# Mutating a nanobody against a Mobiluncus mulieris helix-turn-helix protein

The surface this nanobody covers combines helices and a loop, with a hydrophobic patch bordered by polar and charged side chains. It belongs to an HTH cro/C1-type domain-containing protein from Mobiluncus mulieris.

Target sequence: MKPNAFTVDTLISGEVRAEMARQKIGVIDLVAETSLTRNQLNDRINGRYQFSFGELDEVARVLGTSSIKIIQSARERAETQSPTTDRSAA

Starting nanobody: QVQLQESGGGLVQAGGSLRLSCAASGSISVILRADWDRQAPGKQRELVATITYESKTNYADSVKGRFTISRDNAKNTVYLQMNSLKPEDTAVYYCNALVVLKTVRLGNYWGQGTQVTVSS

The predicted pose of the binder on its target:
Amino acid sequence: MKPNAFTVDTLISGEVRAEMARQKIGVIDLVAETSLTRNQLNDRINGRYQFSFGELDEVARVLGTSSIKIIQSARERAETQSPTTDRSAA
Amino acid sequence: QVQLQESGGGLVQAGGSLRLSCAASGSISVILRADWDRQAPGKQRELVATITYESKTNYADSVKGRFTISRDNAKNTVYLQMNSLKPEDTAVYYCNALVVLKTVRLGNYWGQGTQVTVSS
């Protein structure tokens, strides 16, 4: 019935928000250092729109991390809550 | 849509070498993990080698010391260097990759396979 909230793409915004909180980096700081507008950032950070890989990469660099590290953290969280066991075909 | 294309297979004498390539194309941003599997006629498919994004590798016991998996992230390509080949290495070799799409979604894909034949 409801979408699975624990897939990688649905957890990305939470991972970004967590890192913003840890670093005390706000949306204003991200606007200053990325190609994204304030509205685009708010939409991605609150989960209304999904980050593209390039957008995530820009944000991650400001946060002192990488898009891959954020994706891997989201993947680990998704696997912990809804584990998969195989290399299924796409 | 992502495609994995294997290449580099062929016929080689025992003791020889081959280098397989698996090139990922399409709406891909990065390969998170790639595997080489092989399947000989009448046998079950077996995992041969694995490489992660951090370049951590694992190998089947039957190929340790002879095969090396590597990657080139700029080309979205994974390689299998196969040295000291034996007739028992004869199989179709398949690439499998977990990739990040441009939308940061994950997808798992298989290539169509490349034949490796090792003659005695």

All structures and outcomes here come from computational prediction and assessment of the interface, not from measurement. Numbering runs sequentially along each chain rather than following an antibody scheme.

Initially, binder S29 and V30 in CDR1 and V100 and V104 in CDR3 gather around target F53, while binder L32 and Y53 meet target I68. Each variant adds mutations to the incumbent, the best nanobody so far.

## L32->R, N96->I, L101->F

Together, L32->R, N96->I and L101->F are predicted to weaken binding. Binder L32 rests against target I68, whereas the other two residues contribute little contact. A charge may suit that nonpolar neighbor poorly, but the variant cannot be placed reliably, so its contacts are unknown.

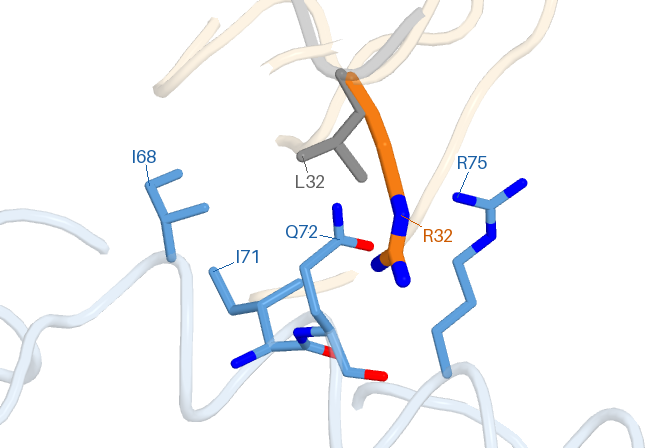
L32->R overlaid on the earlier pose near target I68, with the old side chain gray, the new orange and target residues blue. The close-ups each come from a single predicted structure, whose polar contacts are dashed; a bond that most other predictions lack is treated as absent in the text.

## N96->E, V104->W

Computed binding goes down with N96->E and V104->W. Binder V104 fits against target F53 and I71, while binder N96 only grazes target R87. Tryptophan may be too bulky, though the new arrangement is uncertain.

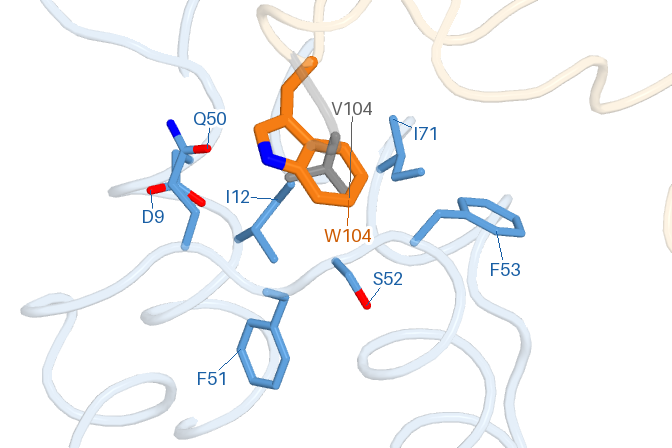
V104->W among target I12, F53 and I71.

## T103->S, V104->R

The variant with T103->S and V104->R scores below the incumbent. No dependable pose emerges. Binder T103 has little contact to lose, so the likelier cost is bringing arginine's charge against hydrophobic target F53 and I71.

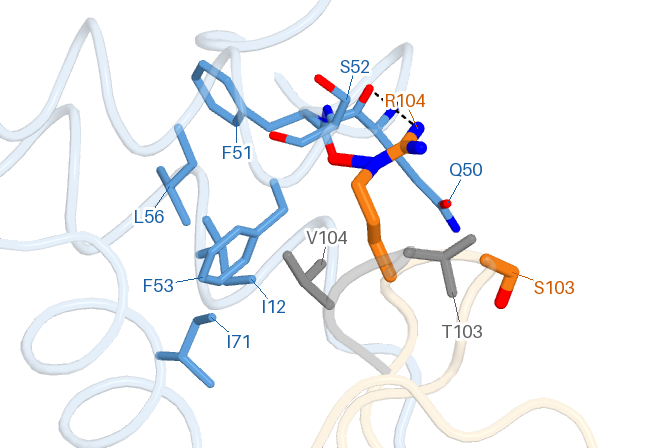
V104->R and T103->S near target F51, F53 and I71.

## S29->W, Y53->M

Combining S29->W with Y53->M is expected to hurt. Tryptophan could crowd target F53, and methionine may not replace the CDR2 tyrosine's broad face on target I68. The prediction is too uncertain to distinguish these possibilities.

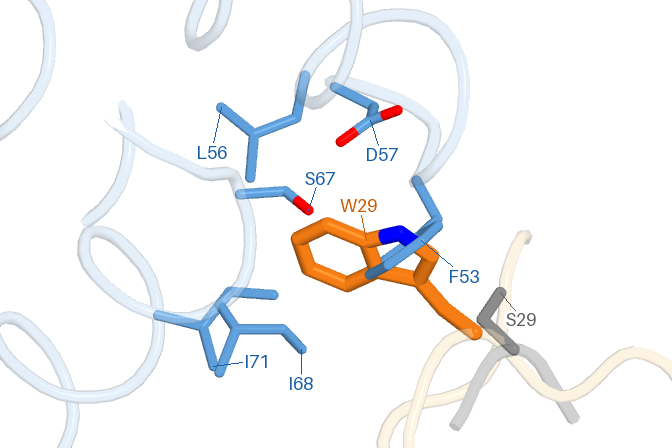
S29->W near target F53 and L56, overlaid on the earlier pose.

## L32->Y, Y53->L

With L32->Y and Y53->L, computed binding drops. Both original residues lean on target I68. Exchanging their shapes may spoil that shared fit, although the new contacts are unresolved.

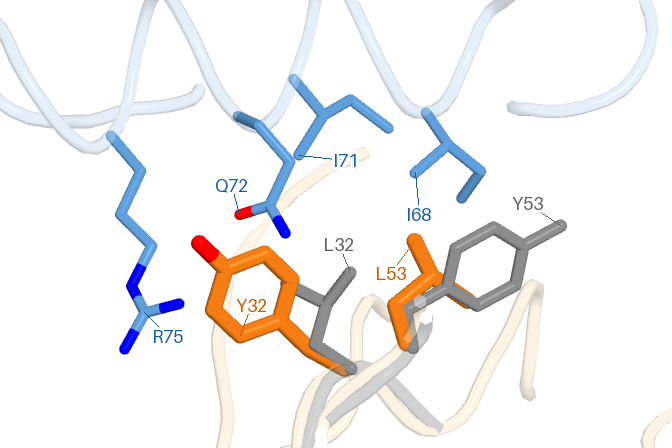
L32->Y and Y53->L around target I68, superimposed on the earlier pose.

## S29->T, L106->I

S29->T plus L106->I scores below the incumbent. Binder S29 meets target F53, and binder L106 meets target V8 and R75. Both replacements branch next to the backbone, which may be awkward here, but no trustworthy structure confirms it.

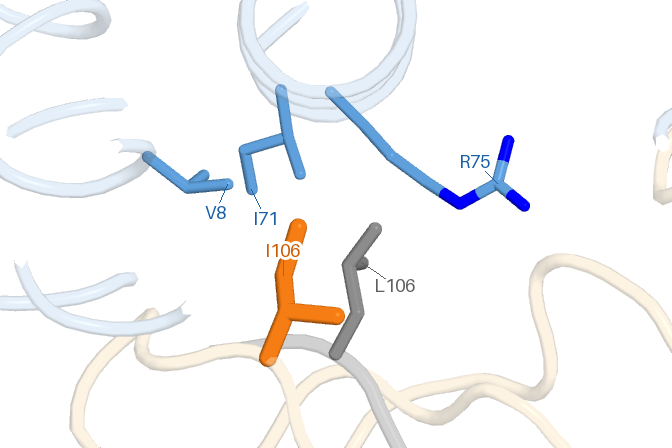
L106->I beside target V8, I71 and R75.

## T103->L, R105->S

T103->L and R105->S are predicted to strengthen binding, and both are carried forward. Leucine settles against target Q50 and S52, where threonine only brushed the loop, while serine gives up arginine's packing on target D9.

Binder V104 gains a backbone hydrogen bond with target F51 and contact with target L56, although binder V30 loses target I68. Together, the mutations seem to seat CDR3 more closely along the target loop.

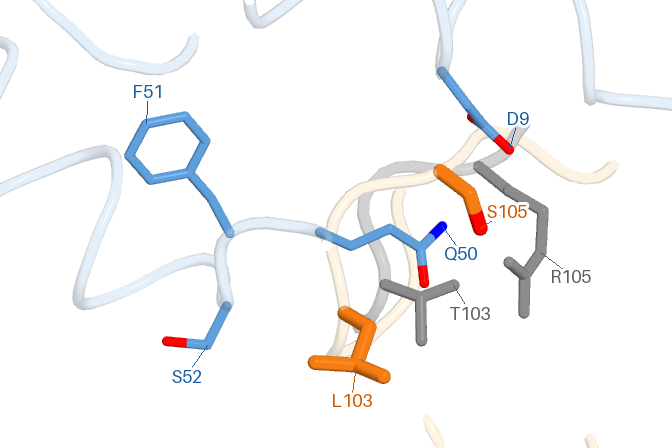
T103->L and R105->S with target D9, Q50 and S52.

## Y53->G, E54->R, Y109->T

Computed binding falls sharply with Y53->G, E54->R and Y109->T. Of these binder residues, only Y53 makes substantial contact, with target I68. Glycine removes that ring and may loosen CDR2, though the variant's placement is unclear.

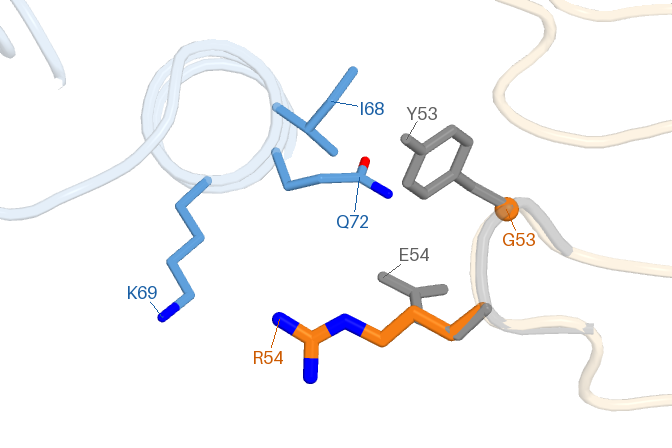
Y53->G and E54->R near target I68 and Q72, overlaid on the earlier pose.

## D35->Y, N108->I

The pair D35->Y and N108->I is expected to hurt. Binder D35 forms a salt bridge with target R87, which binder N108 only skims. The new geometry is doubtful, but neutral tyrosine cannot preserve that charge pairing, a plausible cost.

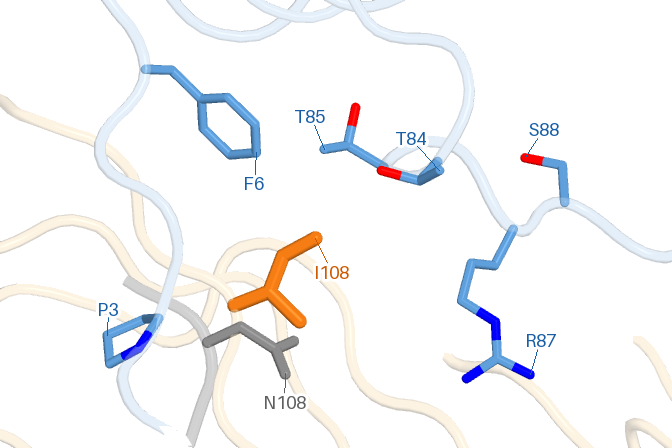
N108->I near target R87 and S88.

## L32->I, L98->H, L103->I

With L32->I, L98->H and L103->I, the variant scores far below the incumbent. Binder L98 lies against target R75, and binder L103 against target Q50 and S52. Histidine may partner arginine poorly, and isoleucine's branching may alter the fit; without a credible pose, the cause stays open.

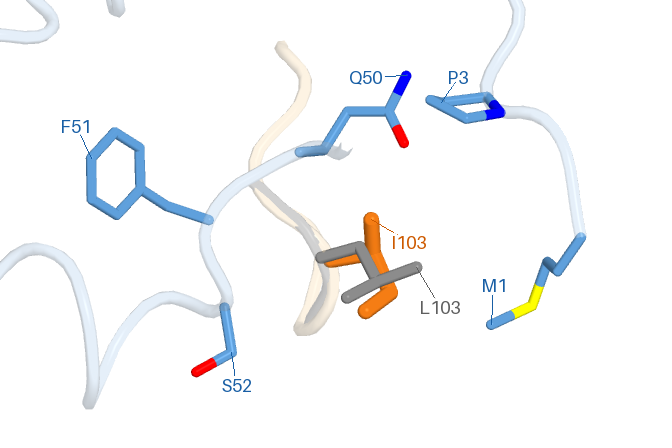
L103->I beside target Q50, F51 and S52.

## L103->N, S105->K, Y109->E

L103->N, S105->K and Y109->E are predicted to weaken binding greatly. Asparagine may sacrifice leucine's packing on target Q50 and S52. Lysine might attract target D9, but no reliable structure shows such a pairing.

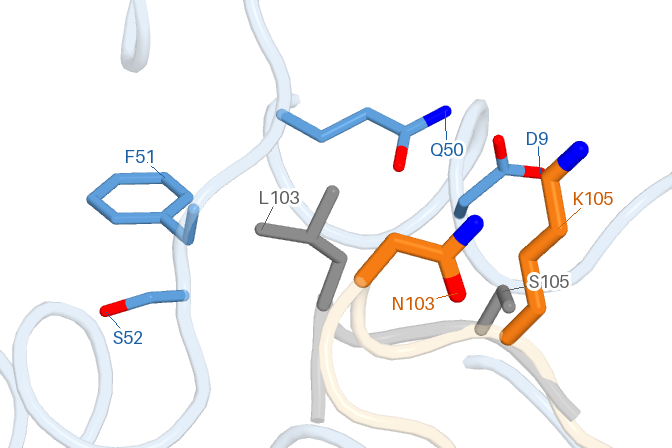
L103->N and S105->K near target D9, Q50 and S52.

## V104->L, S105->Y, L106->S

Computed binding goes down steeply with V104->L, S105->Y and L106->S. Binder V104 nestles among target I12, F51, F53, L56 and I71, where even leucine may be too large. Serine probably also forfeits packing on target V8 and R75, though the new contacts cannot be assigned.

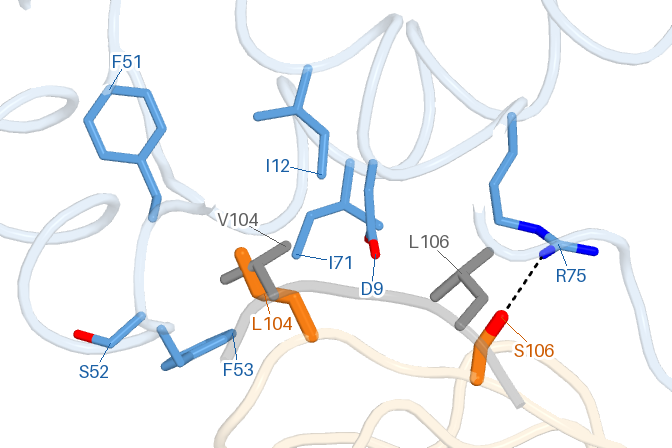
V104->L and L106->S with target I12, F53, I71 and R75.

## V30->D, N108->R

V30->D with N108->R is expected to hurt considerably. The variant has no settled orientation, but in the incumbent's, aspartate would face nonpolar target F53 and arginine would approach positive target R87. Either mismatch could matter.

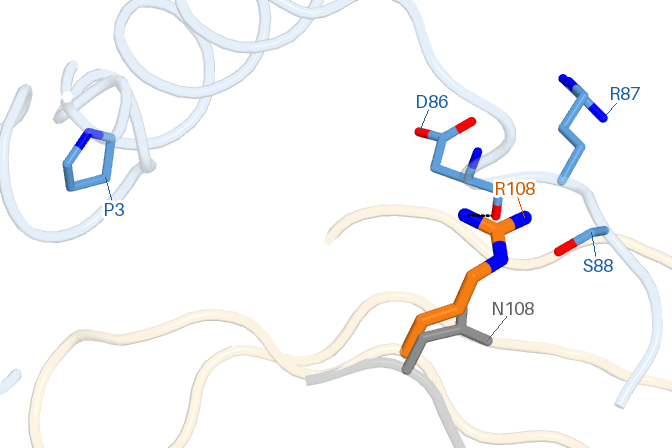
N108->R near target D86, R87 and S88.

## T57->A, G107->K

The variant carrying T57->A and G107->K scores above the incumbent and replaces it. Neither position holds a steady target contact before or after, so direct contacts do not explain the gain.

Nearby, binder S105 and the backbone of binder L106 gain hydrogen bonds to target D9. Binder L106 also reaches target I71, while binder L103 loses target Q50. Replacing a flexible glycine may steady CDR3, but its effect is not isolated.

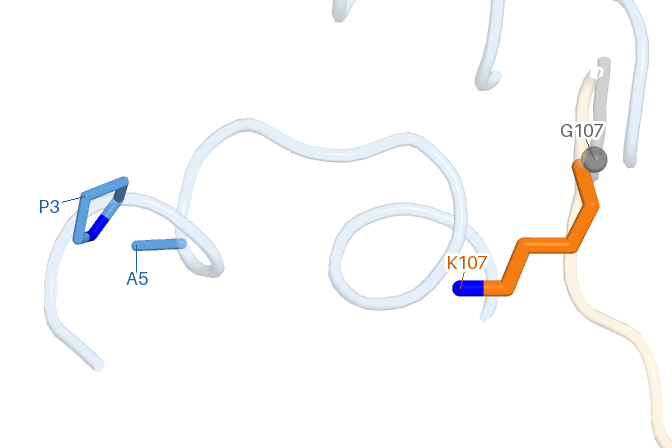
G107->K with target P3 and A5.

## R33->S, S55->G, L98->D

Computed binding goes up with R33->S, S55->G and L98->D, and all three are kept. Binder S33 hydrogen-bonds to target R75, where arginine had no steady contact, and binder D98 replaces leucine's packing on that residue with a salt bridge. Binder position 55 still makes no lasting contact.

Binder L32 gains packing on target Q72 and R75, and binder E54 hydrogen-bonds to target Q72, while binder D35 and W110 lose packing on target R87. Removing a positive charge and adding a negative one plausibly makes a better home for target R75.

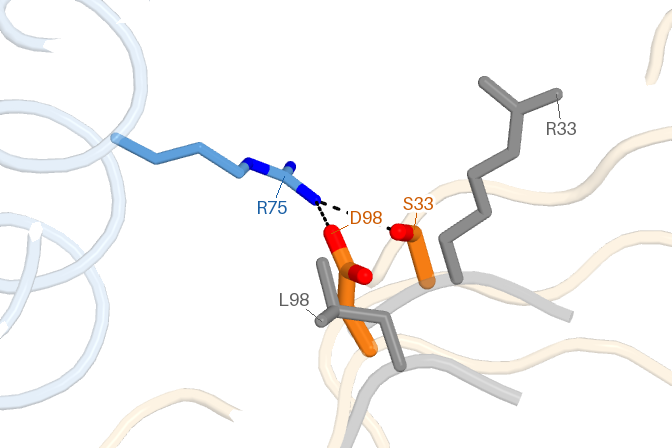
L98->D and R33->S around target R75.

## Y53->R, L103->R, L106->H

Y53->R, L103->R and L106->H together score far below the incumbent. All three replace packing residues with charged or polar ones, which may especially disfavor contact with target I68, V8 and I71. How this variant would sit is undetermined.

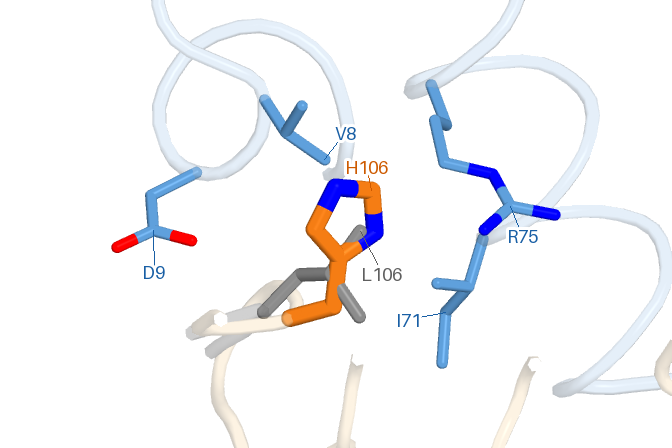
L106->H near target V8, D9 and I71, laid onto the earlier pose.

## L32->F, L106->F

L32->F and L106->F are predicted to weaken binding markedly. Binder F32 keeps leucine's partners and adds target I71. Binder F106 trades target R75 for A5 while retaining its other contacts.

However, two hydrogen bonds disappear: binder S33 to target R75, and binder E54 to target Q72. The larger rings may displace these polar partners, costing more than the added packing returns.

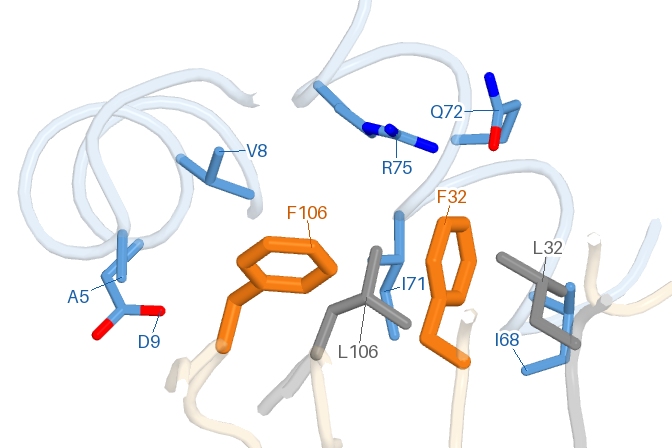
L106->F and L32->F among target V8, I71, Q72 and R75.

## S33->A, L106->N, K107->Y

With S33->A, L106->N and K107->Y, computed binding drops a long way. Alanine cannot supply serine's hydrogen bond to target R75, and asparagine is a polar substitute against target V8 and I71. Tyrosine cannot keep the salt bridge that binder K107 now makes with target D9. Any of these could contribute, and the variant's pose is unreliable.

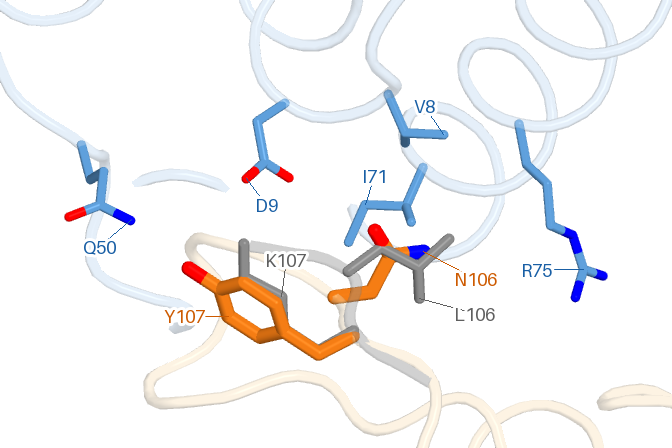
L106->N and K107->Y near target V8 and D9, overlaid on the earlier pose.

## The final design and what the target wants

The best design carries R33->S, S55->G, T57->A, L98->D, T103->L, R105->S and G107->K. It scores far above the start, and its interface is predicted with moderate confidence.

Final nanobody: QVQLQESGGGLVQAGGSLRLSCAASGSISVILSADWDRQAPGKQRELVATITYEGKANYADSVKGRFTISRDNAKNTVYLQMNSLKPEDTAVYYCNADVVLKLVSLKNYWGQGTQVTVSS

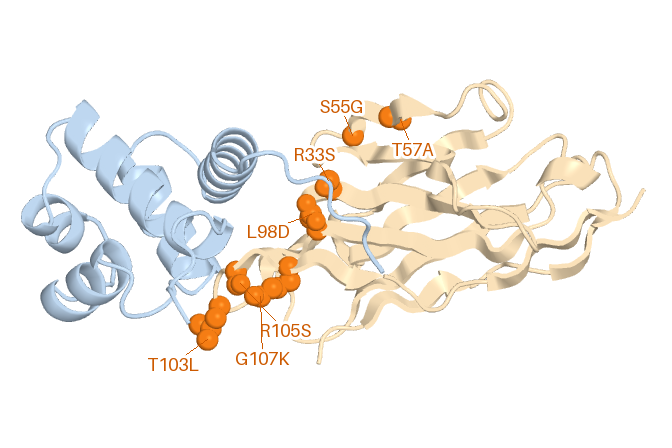
The final complex, with the target pale blue, the binder pale orange and mutated side chains as orange spheres.

The predictions favor compact hydrophobic residues at the center: binder V30, V100 and V104 around target F53, binder L32 against target I68, and binder L106 against target V8 and I71. Binder Y53 adds a ring on target I68, and binder S29 stays small. Along the target loop, binder L103 supplies packing, while binder K102 and V104 hydrogen-bond through their backbones.

At the edges, they favor complementary polar groups: binder S33 and D98 for target R75, binder S105 and K107 for target D9, and binder E54 for target Q72.

They disfavor charges on the hydrophobic patch, larger side chains at binder position 104, and replacing the leucines at binder positions 32 and 106. Because every variant combines mutations, these preferences for individual positions remain inferences.